Scientist: The target is a bacterial adenosylmethionine decarboxylase: MREKCRVETRRRQVVVRHLAAKLMGCPPTLLNDPDAVSSVLDRVTEVVQMTFLERVSHRFSPQGVSVVYLLAESHIAVHTWPECGMVDIEIVTCNPESDVMAGLQEAMRLFSASECDHRVWVFTHDY

The starting design is an 89-residue minibinder: GKKIFKSKKEMLKFAEEVIEKAKEKIKESSKNSEEIIELINKIVKVVIKHDNYFVLHSVLESIPSKLVGGNFDDIYEKFYKIYFYDIFN

Co-folded model of the target and the binder:
């Protein structure tokens, strides 16, 4: 017999959800203050139910802030352009319980964004 | 679609190569390259400190392509290989 007995093949699949958004019309008040941006990310982390490990921040010359939250489930990153009232936010998670759209809505509220362009994509890896 | 790395050491070596390649592209693409590389180095230190390489792909995803003005899709795709290794091991 040419065909051998099949052993059950386990298939594992991981799903990574990535939200990327550009928030616009943000008052500049918070956008050049790394502590204020971190406070927004504290709330977003809670909303998306992810586990904080550590943060990194940098203030760029002449203005603009990057804050990255390293989380057990991946990360949240914010980059600001105070001169344009713009915030880029990324929420990346492998946790199916993370509601990335809820996280975006909280960020929009706390940054007082008037507009938002966003994209969600799903990256699947079979192994 | 199977395991890409046979060991944590092999995965870490690959991750170091991807990070250094990203820094080279940043130097070529951005007038703010020193500050961006400083940010990357801070992130790498935190990843190493926590011995939690699950977040390693955050290094490149913290830097949107519009900050650096280049095409980084090939580097981002390599980062997903690292990310999937850490999830499953």
């Amino acid at each position: 017999m040419r065909e051998k007995c099949r052993v059950e093949t386990r298939r594992r699949q991981v799903v990574v959800r990535h939200l990327a958004a550009k928030l616009m019309g943000c008052p500049p008040t918070l956008l050049n203050d790394p502590d204020a941006v971190s406070s927004v990310l504290d709330r977003v982390t809670e909303v998306v139910q992810m586990t904080f490990l550590e943060r990194v921040s940098h203030r760029f010359s002449p203005q603009g802030v990057s804050v990255v939250y390293l989380l057990a489930e991946s990360h949240i990153a914010v980059h600001t352009w105070p001169e344009c009232g713009m915030v880029d936010i990324e929420i990346v998670t492998c946790n199916p319980e993370s509601d990335v759209m809820a996280g975006l809505q909280e960020a929009m509220r706390l940054f007082s964004a008037s507009e938002c362009d966003h994209r969600v994509w799903v990256f699947t890896h079979d192994y | 679609g199977k395991k890409i790395f046979k060991s944590k050491k092999e995965m870490l070596k690959f991750a170091e190569e991807v990070i250094e390649k990203a820094k080279e592209k940043i130097k070529e693409s951005s007038k703010n390259s020193e500050e961006i590389i400083e940010l990357i180095n801070k992130i790498v230190k935190v990843v190493i400190k926590h011995d939690n390489y699950f977040v390693l792909h955050s290094v490149l995803e913290s830097i949107p392509s519009k900050l650096v003005g280049g095409n980084f899709d090939d580097i981002y795709e390599k980062f997903y290989k690292i990310y999937f290794y850490d999830i499953f091991n």

Where does it sit?

Colleague: Across the target's strands. Binder helix 2 lies along target L53, E54, V56, H58 and F60, helix 3 meets target L70, H75 and H79, and helix 4 reaches target F123, H125 and Y127. All structures and outcomes here are computed, with no experimental confirmation.

Scientist: What does the binder variant K2E/E38L/V46D/H50F do?

Colleague: K2 and E38 graze target H125 and H58, respectively. V46 rests on target E54, V56 and L70, while H50 touches target L53 and hydrogen-bonds to E54. The variant is strongly disfavored by the calculation, with no reliable pose. Burying aspartate beside target E54 may contribute.

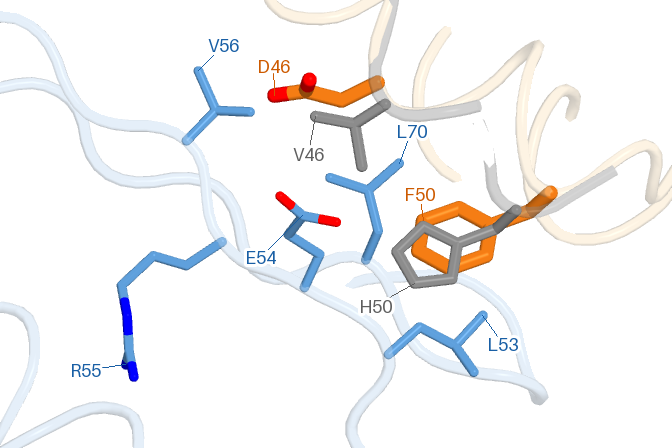
V46D/H50F laid onto the earlier pose near target L53, E54, V56 and L70, with old side chains gray, new ones orange and target residues blue. These views use one predicted model apiece and draw its polar contacts as dashes; some don't hold up in repeat predictions, and the text doesn't count them.

Scientist: And E35K/I43V/Y80F?

Colleague: E35 lies against target H58 and F60 and hydrogen-bonds to the S61 backbone. I43 touches target V56 and V68, and Y80 meets target F123. The set is predicted to weaken binding greatly. No dependable pose emerges to apportion blame.

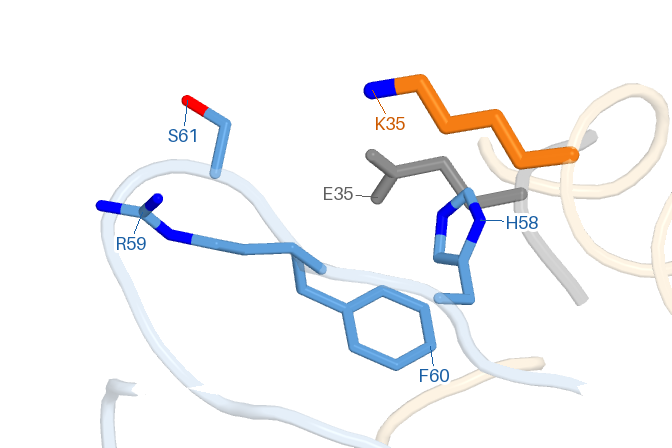
E35K near target H58, F60 and S61.

Scientist: What about E35L alone?

Colleague: That replaces the same glutamate beside target H58, F60 and S61, and is predicted to be highly deleterious. Placement becomes uncertain. Leucine's side chain cannot hydrogen-bond, so the link to target S61 probably matters.

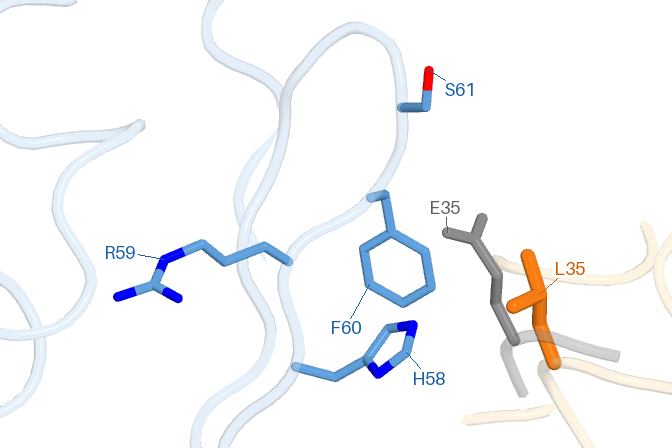
E35L near target H58, F60 and S61.

Scientist: How does G1M/K42Y/F84Y fare?

Colleague: G1 brushes the target's C-terminus, K42 touches target V56 and hydrogen-bonds to the S57 backbone, and F84 contacts target V16, F123 and H125. The variant is predicted to bind much more weakly. Without a credible pose, the cause stays open.

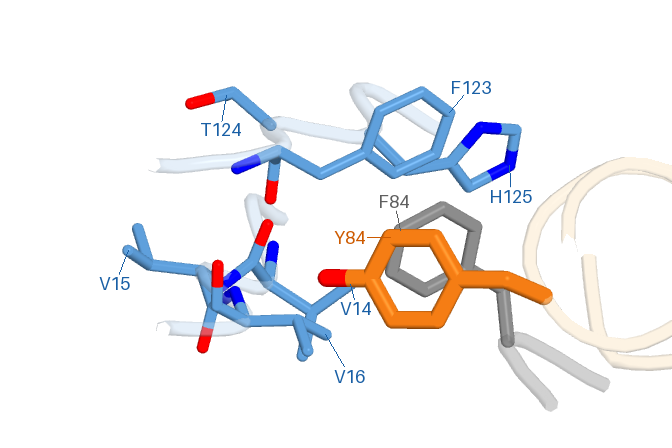
F84Y laid onto the earlier pose near target V16, F123 and H125.

Scientist: What about F88S?

Colleague: F88 leans on target Y127. The change is predicted to be beneficial and enters the running best. Serine still touches Y127, but the binder shifts: V59 takes over from S58 in packing against target H75, and binder E61 leaves the like-charged target E90. The smaller residue may allow better seating overall.

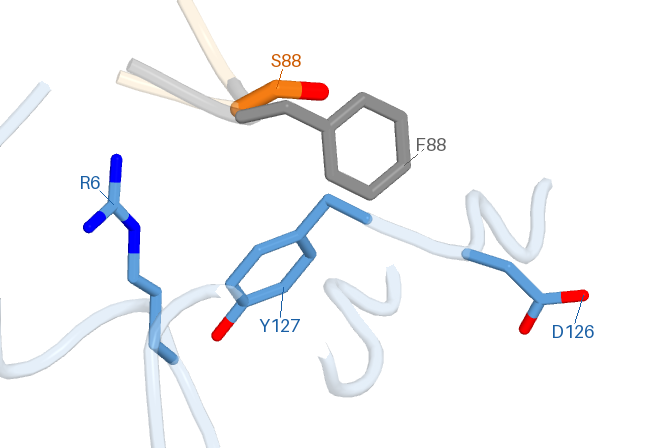
F88S near target R6, D126 and Y127, with the old binder laid onto the new pose.

Scientist: And N52R/S58D/K66N/L67R?

Colleague: N52 touches target L70, and S58 only skims target H75 and its neighbors. K66 forms salt bridges with target D88 and E90, while L67 contacts target F60 and W81. The calculation favors this variant, and all four changes carry forward.

R52 keeps target L70 and adds packing and a backbone hydrogen bond at A72. D58 settles against target H75, N66 meets target W81, and R67 keeps target F60 while bonding to the T80 backbone. Binder S62 and S88 gain hydrogen bonds to target H79 and H125, and L39 reaches target F60. Together these plausibly outweigh the lost salt bridges.

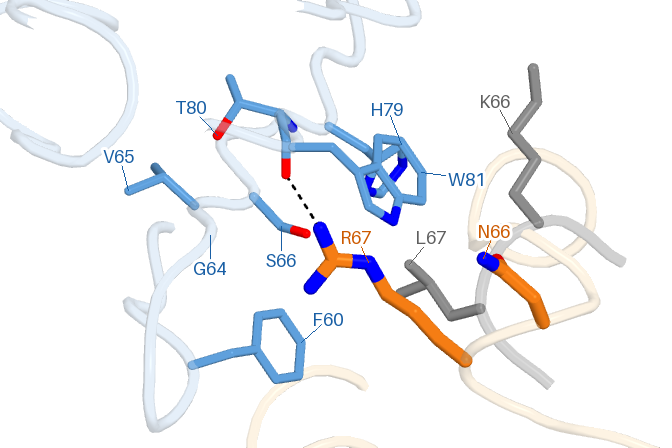
K66N/L67R near target F60, T80 and W81.

Scientist: What does K31D/Y83K/F84V do?

Colleague: K31 has no lasting contact, Y83 grazes target V16, H18 and F123, and F84 now rests on target H125. The variant is predicted to bind more tightly and becomes the running best. D31 stays free, V84 keeps target H125, and K83 and I87 engage target F123, although the new contacts of binder L39 and S88 lapse. Removing bulky rings may help helix 4 fit, but no single change earns the credit.

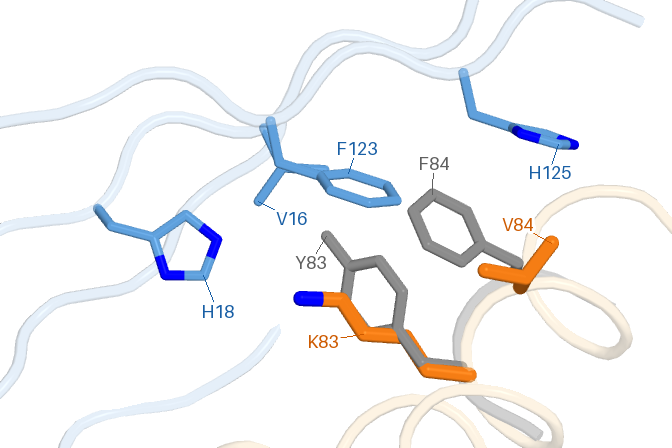
Y83K/F84V near target V16, H18, F123 and H125.

Scientist: How about E35Y/E38W/H50Y?

Colleague: E35 now hydrogen-bonds to target H58 as well as S61, and E38 also lies against H58. H50 touches target L53 and L70 and bonds to E54. The set is predicted to be very deleterious, leaving no trustworthy pose. Larger rings may disrupt these polar contacts.

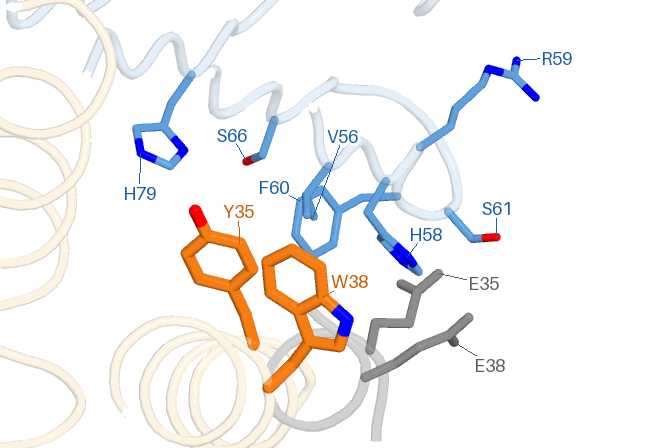
E35Y/E38W laid onto the earlier pose near target H58, F60 and S61.

Scientist: And I63Y?

Colleague: I63, in the loop after helix 3, sits against target H79. The change is predicted to weaken binding sharply. Tyrosine still touches H79, but binder S62 trades its hydrogen bonds there for bonding to target E90, and binder V55 loses target S74. The ring probably crowds its neighbor out of position.

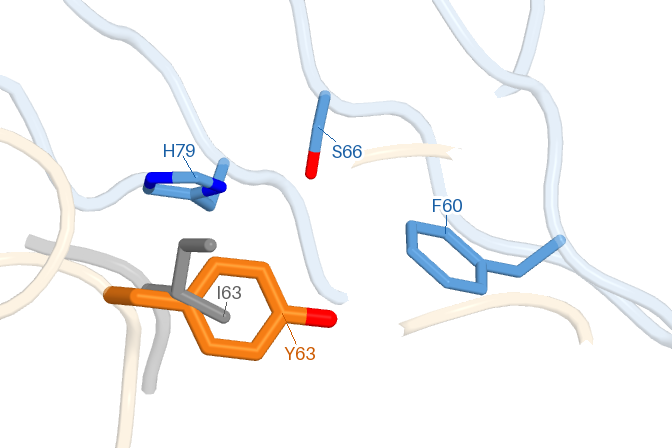
I63Y near target F60, S66 and H79.

Scientist: What about E38L by itself?

Colleague: E38, on helix 2, contacts target H58. Leucine is heavily disfavored by the calculation, and the binder has no clear placement. A polar partner may suit that histidine, though this contact hardly explains so large an effect.

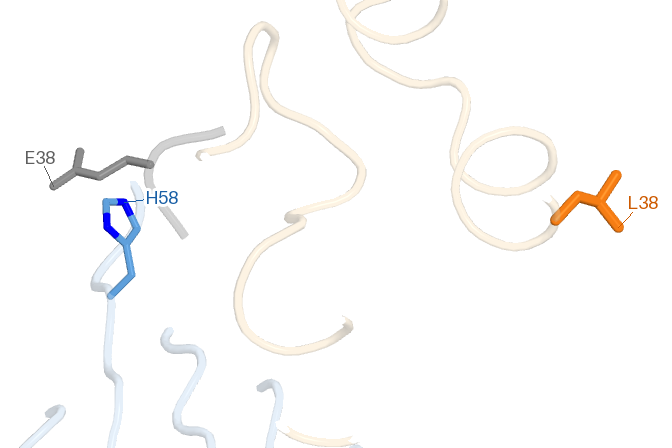
E38L laid onto the earlier pose near target H58.

Scientist: And K42A?

Colleague: K42 touches target V56 and hydrogen-bonds to the S57 backbone. The change is predicted to be neutral, so the running best keeps lysine. Alanine retains the packing without the hydrogen bond, suggesting that bond is dispensable.

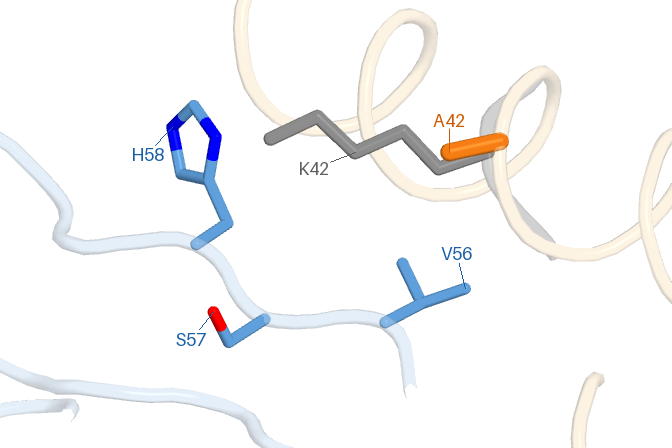
K42A near target V56, S57 and H58.

Scientist: How does L39A/D58E/S62A fare?

Colleague: L39 contacts target H58 and S66, D58 meets target H75, and S62 hydrogen-bonds to target H79 and touches E90. This variant is predicted to bind far more weakly. In a shifted pose, A39 touches target H58 and F60, E58 only skims target H75, and A62 meets target H79 without hydrogen bonds. Binder E35, R52 and V55 also lose contacts, so the disturbance seems to spread.

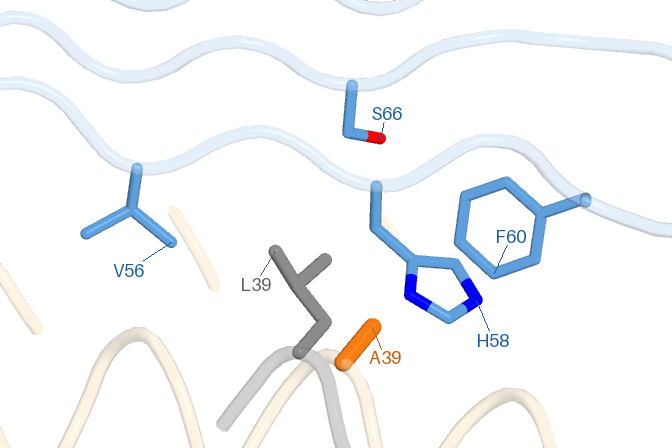
L39A near target H58, F60 and S66.

Scientist: What does I63L do?

Colleague: I63 rests on target H79. Leucine is predicted to be neutral and is not kept. It only brushes H79, while binder D86 gains a salt bridge to target R2 and binder L39 loses target S66. Apparently a similarly sized aliphatic residue fits where tyrosine does not.

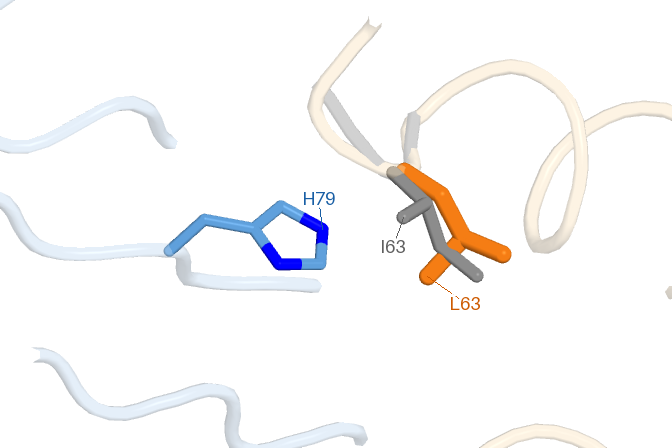
I63L near target H79.

Scientist: And R52Y/I63Q/N66Y?

Colleague: All lie in loops. R52 contacts target L53, L70 and A72, I63 meets target H79, and N66 now grazes target W81. The calculation strongly disfavors the set. With no reliable pose, contacts cannot say why.

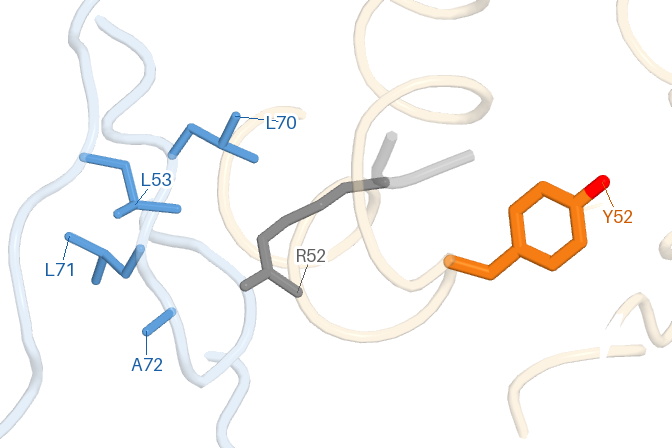
R52Y laid onto the earlier pose near target L53, L70 and A72.

Scientist: What about I43T/D58N/V59T/S62A?

Colleague: I43 and V59 touch target V68, D58 and V59 meet target H75, and S62 bonds to target H79. The combination is predicted to be highly deleterious, and the pose is unresolved. Putting hydroxyls against a nonpolar valine while removing serine's could both be costly.

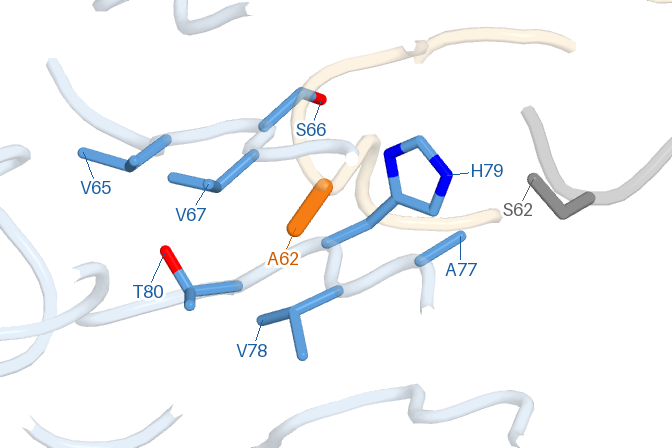
S62A laid onto the earlier pose near target S66, A77 and H79.

Scientist: How about E38D/D58E/R67L?

Colleague: E38 touches target H58, D58 touches target H75, and R67 lies on target F60 and bonds to the T80 backbone. These changes are predicted to weaken binding greatly. D38 scarcely reaches target H58, L67 merely grazes target W81, and binder I63 loses target H79. E58 contacts target H18 and H75 but approaches E90. Lost reach and charge repulsion may both contribute.

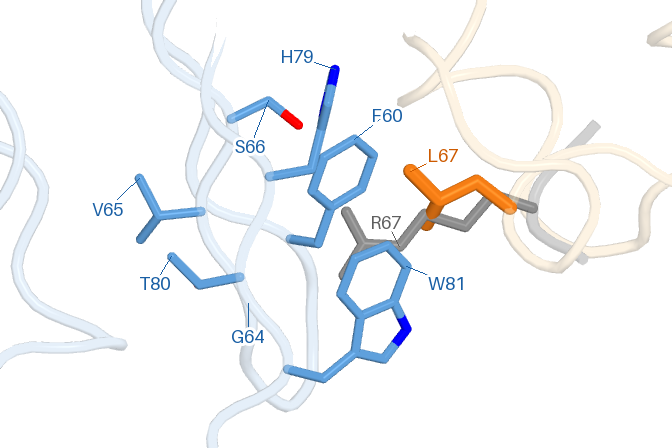
R67L near target F60, T80 and W81.

Scientist: And V59S?

Colleague: V59, on helix 3, nestles against target V68 and H75. The variant is predicted to bind much more weakly. Serine makes no stable contact and the pose moves. Binder N32 gains a hydrogen bond to the target S61 backbone, but binder E38, L39 and F54 lose contacts. Valine's nonpolar bulk probably anchors the helix.

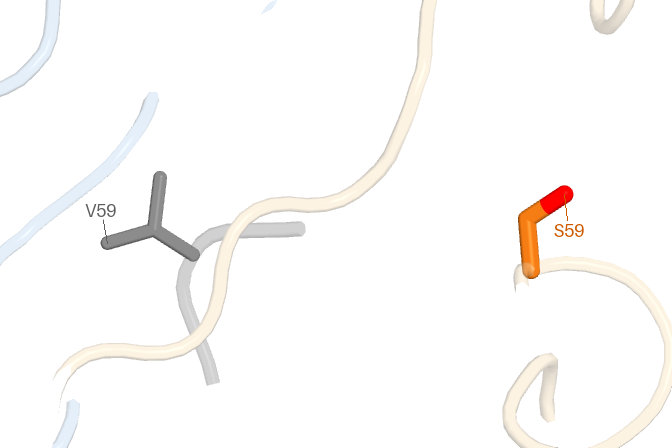
V59S, with the old binder laid onto the new pose.

Scientist: Which design is best overall?

Colleague: The one combining F88S, N52R/S58D/K66N/L67R and K31D/Y83K/F84V. It has a confidently modelled interface and is predicted to bind far more tightly than the start: GKKIFKSKKEMLKFAEEVIEKAKEKIKESSDNSEEIIELINKIVKVVIKHDRYFVLHDVLESIPSNRVGGNFDDIYEKFYKIKVYDISN

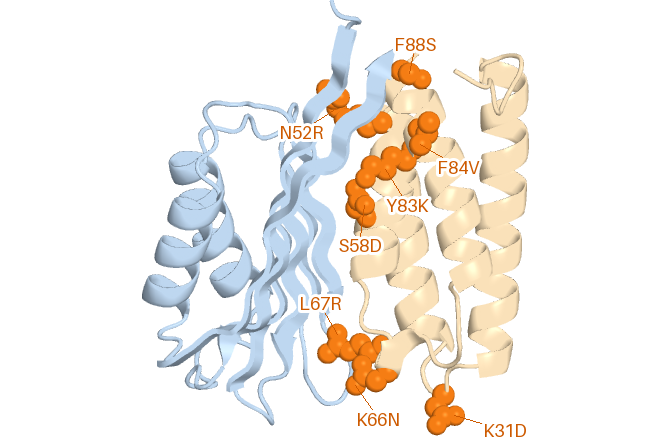
The final complex, with the target pale blue, the binder pale orange and side chains that differ from the start as orange spheres.

Scientist: So what does this target want from a binder?

Colleague: The predictions favor a nonpolar center, with binder I43, V46, V55 and V59 covering target V56, V68 and L70, flanked by glutamates at binder 35 and 38 beside target H58. Single changes support V59, E35 and E38, along with an aliphatic residue at 63 and serine over phenylalanine at 88.

Evidence from combined changes is less specific. It favors binder arginines at 52 and 67, aspartate at 58 against target H75, serine at 62 bonding to target H79, and lysine and valine at 83 and 84 by target F123 and H125. Binder position 42 tolerates alanine.

The predictions argue against leucine at binder 35 or 38, tyrosine at 63 and serine at 59, and more tentatively against bringing acidic side chains close to target E54 or E90.